# Reading the interface between a nanobody and a Nif11 domain protein

The target is a Nif11 domain-containing protein from Lentisphaerota, possibly a single domain of it: MSVESARAFCMRLMADEEFQASLGKAESVDAIKEIIKKDNYDFTQHDLLKIVSELTGKKMTAEELEHEVVGFYRDEVAAGNPKAVENVTGWFRSI

The starting binder is a 121-residue nanobody: QVQLVESGGGLVQAGGSLRLSCAASGFTFSSAFLWWYRQAPGKEREWVAAINPAGDYTWYADSVKGRFTISRDNAKNTVYLQMNSLKPEDTAVYYCNVWKMRRLFSGTRYWGQGTQVTVSA

This is the structural model for those sequences.
């Protein structure tokens, strides 16, 4: 169930440009959490790691996943936001 | 060279059904995520459905859940969208799309030309 929530989140993130844009406009860790909670996504780092391993075919550590998530958010979702790294890192470590 | 060709669109009465097809070439179809999007006149393009490479996980936008079914036939390099209980608000150009992942959550999307679906009241 938490794994299924992580899967749904990852698919939505890849499919839905408006959802990505809403996450990129988030101005804080709490704003990111609110967007995710509003759509009833509920998952841990472990759940997310399992799904990302499935999607990529690669086994990752949590540290490697954090690096990839931060890079994606910084470069593609919230490009130009000086707080992007701080915000997404805080969110990732809270789940 | 990636090519995607949609077919199966047309005019249908509300409550009716259509089946869209998308023939694909120029990439390893069996390893790709396939998607359907739609765009109504004057509106932004929106995601409709997606299917994983193996075909055992499918995802739907809330507006179509329970009415539309995505499927794939890896032997024929074809993805399908079965649309049932059609409503006038489903009127749009429907596009299939492939996502070629470069890194986690990043990749290049390739689009077909689209097929028109018109649902009359």
């Amino acid at each position: 169930m938490s794994v299924e929530s992580a899967r749904a989140f990852c698919m939505r993130l890849m499919a839905d440009e408006e959802f990505q844009a809403s996450l990129g406009k988030a101005e804080s860790v709490d704003a990111i959490k609110e967007i995710i909670k509003k759509d009833n996504y509920d998952f841990t780092q472990h759940d997310l790691l399992k799904i990302v391993s499935e999607l990529t075919g690669k086994k990752m550590t949590a540290e490697e996943l954090e690096h990839e998530v931060v890079g994606f958010y910084r470069d593609e979702v919230a490009a130009g936001n000086p707080k992007a790294v701080e915000n997404v890192t805080g969110w990732f470590r809270s789940i | 060279q990636v090519q995607l060709v949609e077919s199966g669109g047309g005019l249908v009465q509300a409550g009716g059904s259509l089946r869209l097809s998308c023939a694909a070439s120029g990439f390893t179809f069996s390893s790709a995520f396939l998607w359907w999007y739609r765009q109504a006149p004057g509106k932004e393009r929106e995601w409709v459905a997606a299917i994983n490479p193996a075909g055992d996980y499918t995802w739907y936008a809330d507006s179509v859940k329970g009415r539309f079914t995505i499927s794939r036939d890896n032997a024929k390099n074809t993805v399908y969208l079965q649309m049932n209980s059609l409503k006038p608000e489903d009127t749009a150009v429907y596009y299939c799309n492939v996502w070629k992942m470069r890194r986690l959550f990043s990749g290049t999307r390739y689009w077909g030309q689209g097929t028109q679906v018109t649902v009359s009241a």

The target site is mostly helical. It includes the nonpolar C10, M11, L13, M14, A15, V52, L55 and F72, the acidic E54, E68, D75 and E76, and the basic R7 and R74.

All structures and outcomes here are computed, so every effect on binding is a prediction. Residues are numbered sequentially along each chain, without an antibody numbering scheme. Mutations are always in the binder, and each variant is compared with the template, the best design so far. The first template is the starting nanobody, which the model cannot place reliably on the target.

## 1. F33K and R102K

What happens when lysine replaces both F33 in CDR1 and R102 in CDR3?

The variant is inferior by the score and is set aside. One mutation trades an aromatic ring for a charge, while the other keeps a positive charge. Neither design has a dependable pose, so contacts cannot explain the difference.

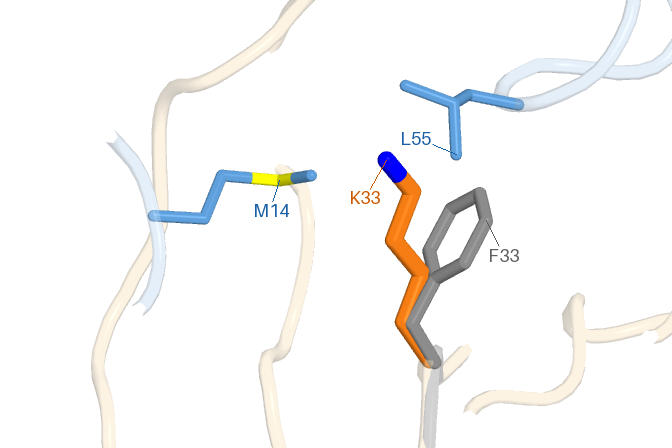
F33K near target M14 and L55, with the old binder laid onto the new pose, the old side chain gray, the new one orange and target residues blue. These views use one predicted model apiece and draw its polar contacts as dashes; a bond that most other predictions lack is treated as absent in the text.

## 2. Y57E and F105Y

How does the nanobody fare with Y57E in CDR2 and F105Y in CDR3?

The pair is predicted to weaken binding, so the template stays. Both mutations add polarity, through a carboxylate and a hydroxyl, but the placement remains too uncertain to reveal a cause.

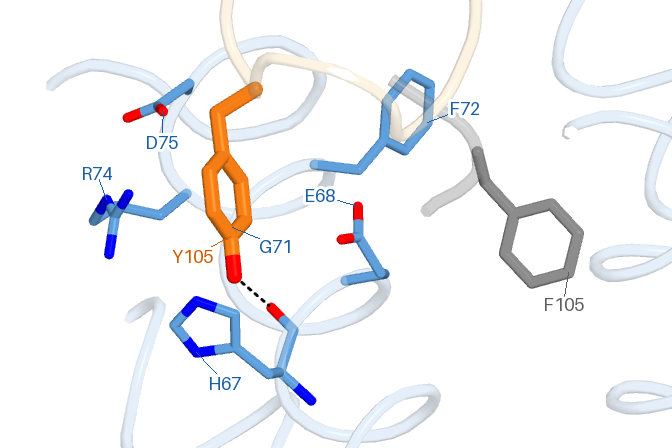
F105Y near target E68, F72 and D75, with the old binder laid onto the new pose.

## 3. P53M, W59F and W99Q

What follows from combining P53M and W59F in CDR2 with W99Q in CDR3?

The modelled interface improves greatly, and this variant becomes the template. A credible pose emerges, with binder F59 resting against target M11, E54 and L55. Binder M53 grazes target L55 and T56, and binder Q99 brushes target M14.

Smaller side chains at 59 and 99 may let the nanobody settle onto this largely nonpolar patch, though no mutation can be credited alone.

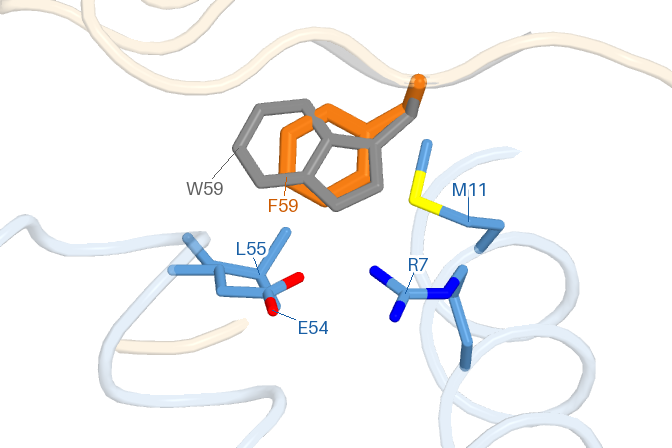
W59F with target R7, M11, E54 and L55, the old binder laid onto the new pose.

## 4. K100L and L104V

What do K100L and L104V, both in CDR3, do to predicted binding?

They leave it essentially unchanged, and the template is kept. Position 100 has no lasting target contact as lysine or leucine. Binder V104 keeps the leucine's contacts with target V52 and E68 and adds T56, suggesting that a shorter nonpolar side chain also fits.

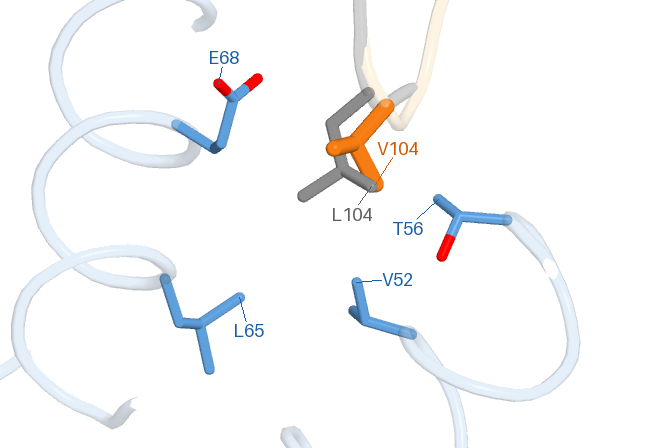
L104V among target V52, T56, L65 and E68.

## 5. R103K and R109K

How does the interface respond to the CDR3 mutations R103K and R109K?

It deteriorates in the model, and neither is kept. Binder R103 lies along target G71, F72, D75 and E76 and forms salt bridges with both acids, despite the nearby positive R74. Lysine retains only the bridge to D75.

Binder K109 preserves the hydrogen bond to the target M14 backbone, and binder M53 sits more firmly against target T56. The loss therefore probably arises at 103, where arginine's flat guanidinium group offers surface as well as charge.

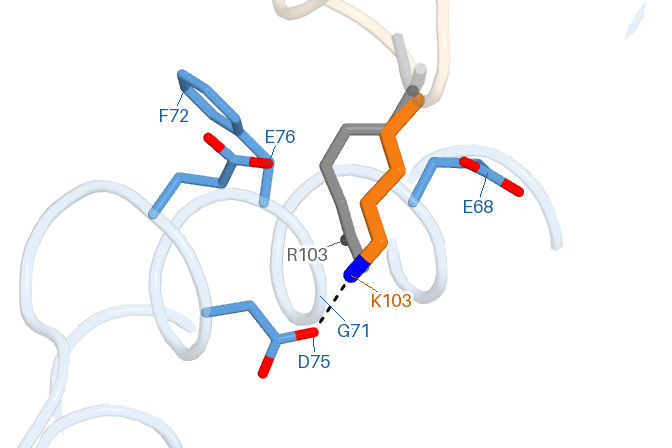
R103K beside target E68, G71, F72, D75 and E76.

## 6. L104T and R109I

What is the effect of L104T together with R109I in CDR3?

The variant is far less likely to bind, by the model, and is dropped. No reliable pose survives. Threonine puts a hydroxyl where binder L104 meets target V52 and E68, and isoleucine's side chain cannot donate R109's hydrogen bond to the target M14 backbone. Either could be responsible.

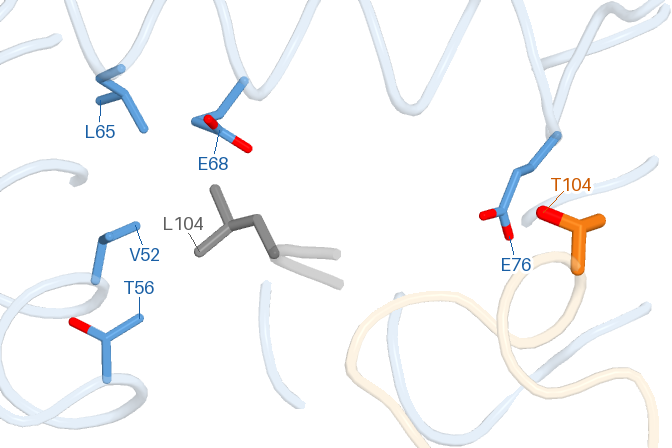
L104T near target V52, T56 and E68, with the variant laid onto the earlier pose.

## 7. F105N, S106T and R109L

Where do three CDR3 mutations, F105N, S106T and R109L, leave the design?

They are computed to be strongly unfavorable, so the template stands. The variant can no longer be placed with confidence. In the template, binder F105 nestles among target C10, L13, M14, L55 and F72, a hydrophobic pocket that a small, polar asparagine should fill poorly.

Binder S106 touches target F72 and hydrogen-bonds to E76, so threonine's extra methyl might crowd it. Leucine at 109 lacks a side-chain donor for the target M14 backbone. These effects cannot be separated.

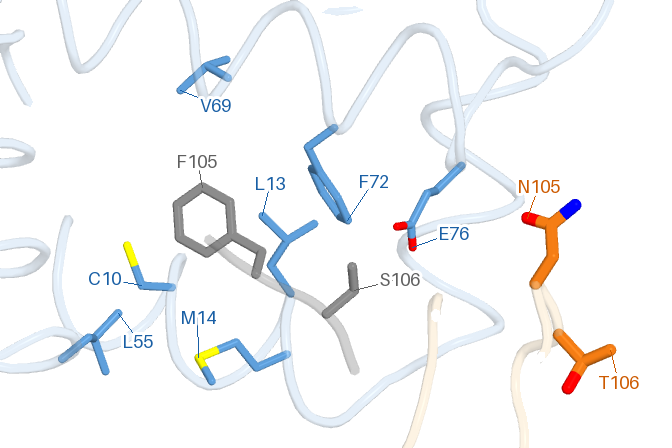
F105N and S106T near target C10, M14, F72 and E76, with the variant laid onto the earlier pose.

## 8. Y57G and L104V

What happens when Y57G in CDR2 accompanies L104V in CDR3?

The variant is superior by the score, and both mutations enter the template. Binder Y57 leans on target E54, whereas glycine only skims it. Binder V104 keeps contact with target E68 but not V52.

Contacts shrink, so they do not explain the gain. L104V was part of a neutral pair in variant 4, which hints that glycine helps, perhaps by letting CDR2 relax.

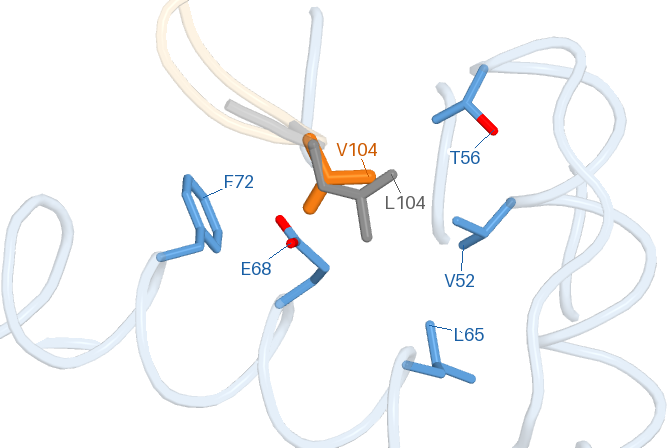
L104V with target V52, T56, E68 and F72.

## 9. F59L and R103Q

How do F59L in CDR2 and R103Q in CDR3 affect the design?

They are predicted to weaken binding sharply and are discarded. The pose becomes uncertain. Leucine lacks the flat ring that binder F59 lays over target M11, E54 and L55, and neutral glutamine cannot make R103's salt bridge with target D75. Two separate parts of the interface are altered, and either may matter.

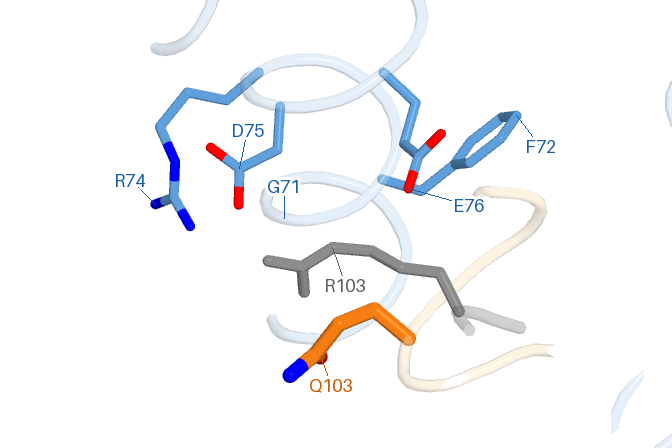
R103Q near target F72, D75 and E76, with the variant laid onto the earlier pose.

## 10. N52Y and F105Y

What comes of placing tyrosine at both N52 in CDR2 and F105 in CDR3?

The modelled interface deteriorates severely, and the template remains. No trustworthy pose is found. Binder N52 hydrogen-bonds to the target E54 backbone, which a bulky tyrosine may be unable to do. Binder F105's pocket, now including target V52, is nonpolar and probably a poor home for a hydroxyl.

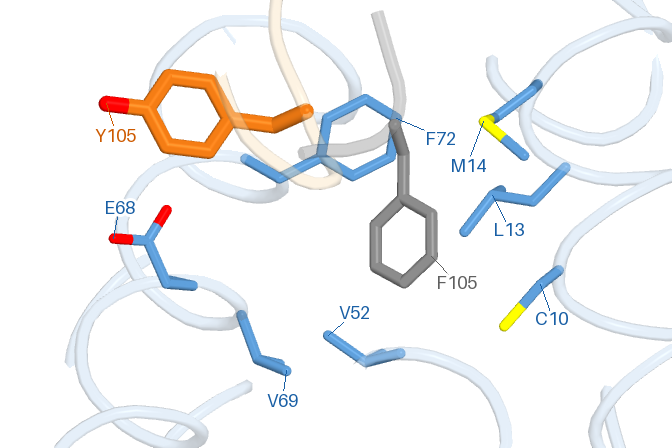
F105Y with target C10, L13, M14, V52 and F72.

## 11. F59I and F105Y

What results from pairing F59I in CDR2 with F105Y in CDR3?

By the model, binding becomes much less likely, and the pair is rejected. The placement is again doubtful. Isoleucine is nonpolar but branched, and may not cover target M11, E54 and L55 as a ring does. F105Y is shared with variant 10, making it a suspect without isolating it.

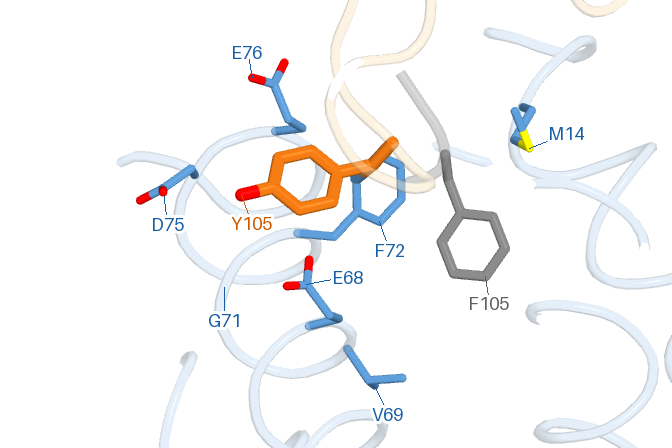
F105Y with target M14, E68, V69 and F72.

## 12. N52Q and G57R

How does the design fare with N52Q and G57R, both in CDR2?

It is far inferior by the score, and the template holds. Binder R57 gains a salt bridge with target E54, while the longer Q52 shifts its hydrogen bond from the target E54 backbone to that of L55.

Elsewhere, binder Y37 gains a hydrogen bond to the target A15 backbone, and binder V104 reaches target V52. However, binder F59 loses target E54, binder F105 loses target L55, and binder E44 approaches the like-charged target E18. The new contacts apparently do not repay this disturbance.

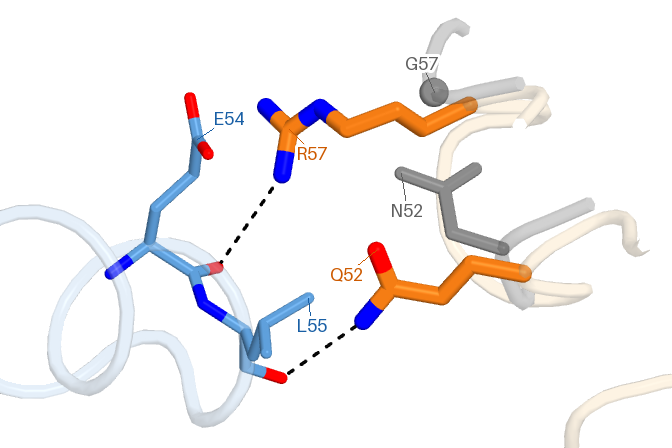
N52Q and G57R beside target E54 and L55, with the old binder laid onto the new pose.

## 13. R102Y and R103Y

What do the neighboring CDR3 mutations R102Y and R103Y do?

They prove highly unfavorable in the computation and are not kept. Binder R102's salt bridge with target E76 disappears, and Y102 only grazes E68 and E76. Binder Y103 covers the arginine's former surface plus target E68, but its link to D75 is just a hydrogen bond.

Binder V104 even gains contact with target V52 and a backbone hydrogen bond to E68. Since packing largely persists, this acidic patch seems to need positive charge.

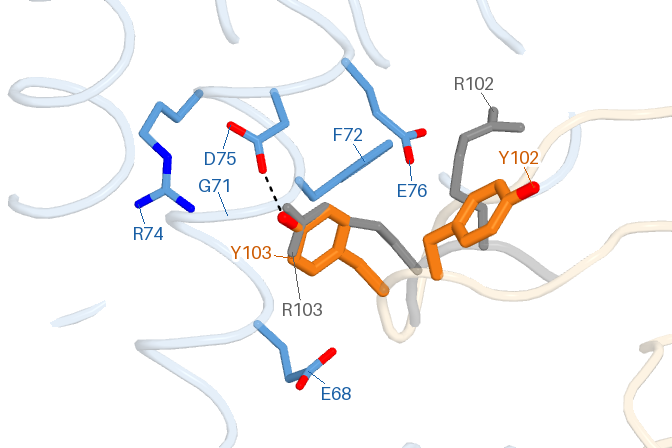
R102Y and R103Y with target E68, F72, D75 and E76.

## 14. A54G and K100L

What is the outcome of A54G in CDR2 combined with K100L in CDR3?

The pair is predicted to strengthen binding and joins the template. Neither position holds a steady target contact before or after, but binder F59 now also reaches target R7.

The effect is presumably indirect. K100L belonged to the neutral pair in variant 4, so added CDR2 flexibility from glycine is a plausible, unproven cause.

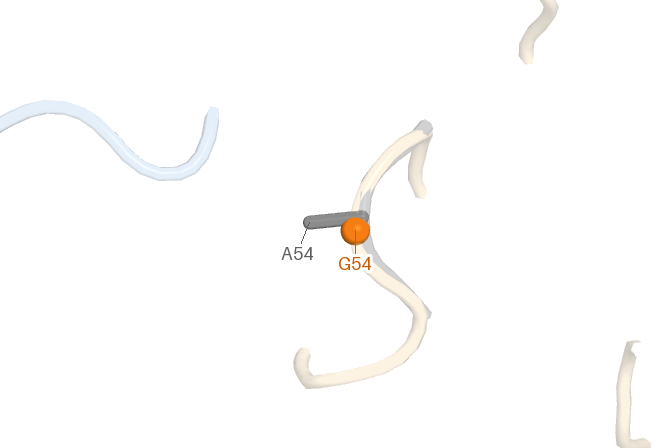
A54G, with no target residue close enough to be drawn.

## 15. F105L and R109K

How do F105L and R109K in CDR3 change the modelled interface?

It deteriorates markedly, so the template is retained. Binder L105 touches target M14 and V52 but loses the phenylalanine's contacts with C10, L13, L55 and F72. Binder R103 gains a salt bridge with target E68 while losing contact with E76.

Binder K109 hydrogen-bonds to the backbone of target M14 and A15, so the underfilled pocket at 105 is the likelier cause. Hydrophobicity alone seems insufficient there.

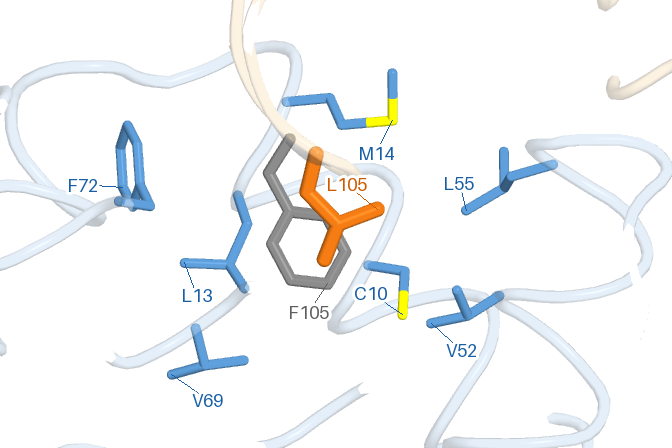
F105L among target C10, L13, M14, V52, L55 and F72.

## 16. F59Q and R102S

What follows from F59Q in CDR2 alongside R102S in CDR3?

Predicted binding weakens greatly, and both are discarded. The model loses its grip on the pose. Glutamine puts a polar amide where binder F59 spans target R7, M11, E54 and L55, while serine is short and uncharged, unable to replace R102's salt bridge with target E76. Both losses may contribute.

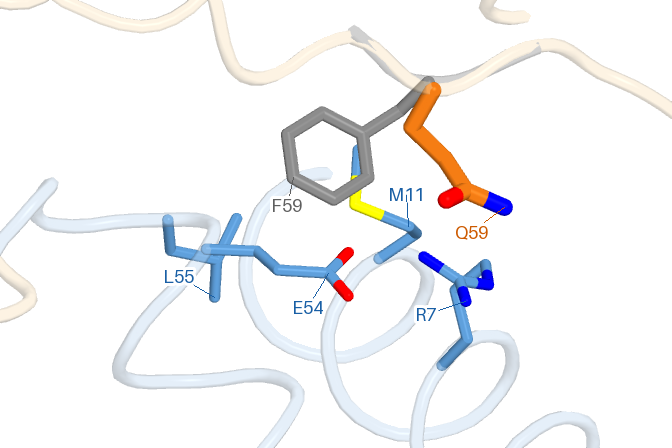
F59Q near target R7, M11, E54 and L55, with the variant laid onto the earlier pose.

## 17. F105Y and R109Y

What happens with tyrosine at both F105 and R109 in CDR3?

The variant scores far below the template and is dropped. Its placement is unreliable. A hydroxyl is again added to the ring that fills the target's nonpolar pocket, and a rigid tyrosine at 109 may miss the target M14 backbone. Every variant carrying F105Y has fared worse, though always with a second mutation.

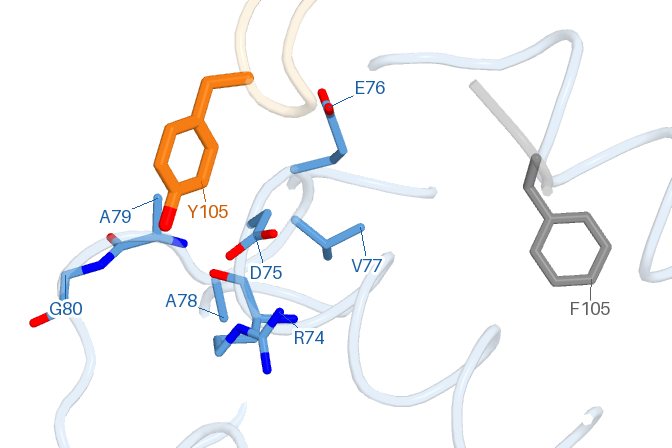
F105Y near target R74, D75 and E76, with the variant laid onto the earlier pose.

## 18. F33L and R103A

How does the nanobody respond to F33L in CDR1 and R103A in CDR3?

It is much less likely to bind, by the model, and the template stays. No convincing pose remains. Leucine offers less surface than binder F33 presents to target M14 and L55. Alanine gives up R103's salt bridge with target D75 and its reach across G71, F72 and E76. Either loss could account for the result.

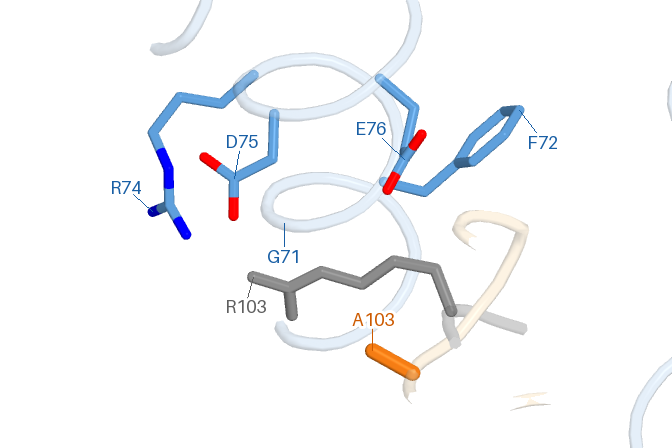
R103A near target G71, F72, D75 and E76, with the variant laid onto the earlier pose.

## What this target wants from a binder

The best design is variant 14, carrying P53M, A54G, Y57G, W59F, W99Q, K100L and L104V: QVQLVESGGGLVQAGGSLRLSCAASGFTFSSAFLWWYRQAPGKEREWVAAINMGGDGTFYADSVKGRFTISRDNAKNTVYLQMNSLKPEDTAVYYCNVQLMRRVFSGTRYWGQGTQVTVSA

It is far superior to the start by the score, and its interface is modelled with confidence.

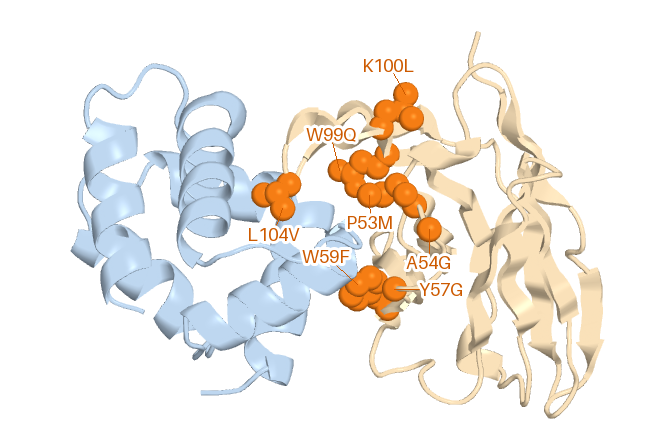
The final complex, with the target pale blue, the binder pale orange and side chains that differ from the start as orange spheres.

Mutations always came in groups, so preferences at single positions are inferences. The predictions favor aromatic cover for the target's nonpolar face. Binder F105 fills the pocket of C10, L13, M14, V52, L55 and F72, while F59 spans R7, M11, E54 and L55, and F33 meets M14 and L55. Binder W35, W47 and M101, never varied, add cover around target M11, M14 and A15.

At the acidic patch, the predictions favor arginines, with binder R102 pairing with target E76 and R103 with D75. Binder S106 sits against target F72 and E76, and valine or leucine fits at 104 beside target E68. Binder N52 and R109 hydrogen-bond to the target backbone at E54 and M14, a bond that lysine at 109 can also make. In CDR2, the favored design has M53 against target T56 and glycines at 54 and 57.

The predictions argue against smaller or more polar replacements for the phenylalanines, removing the charges at 102 and 103, and enlarging residue 52. They also disfavor gaining a salt bridge at the expense of the aromatic contacts.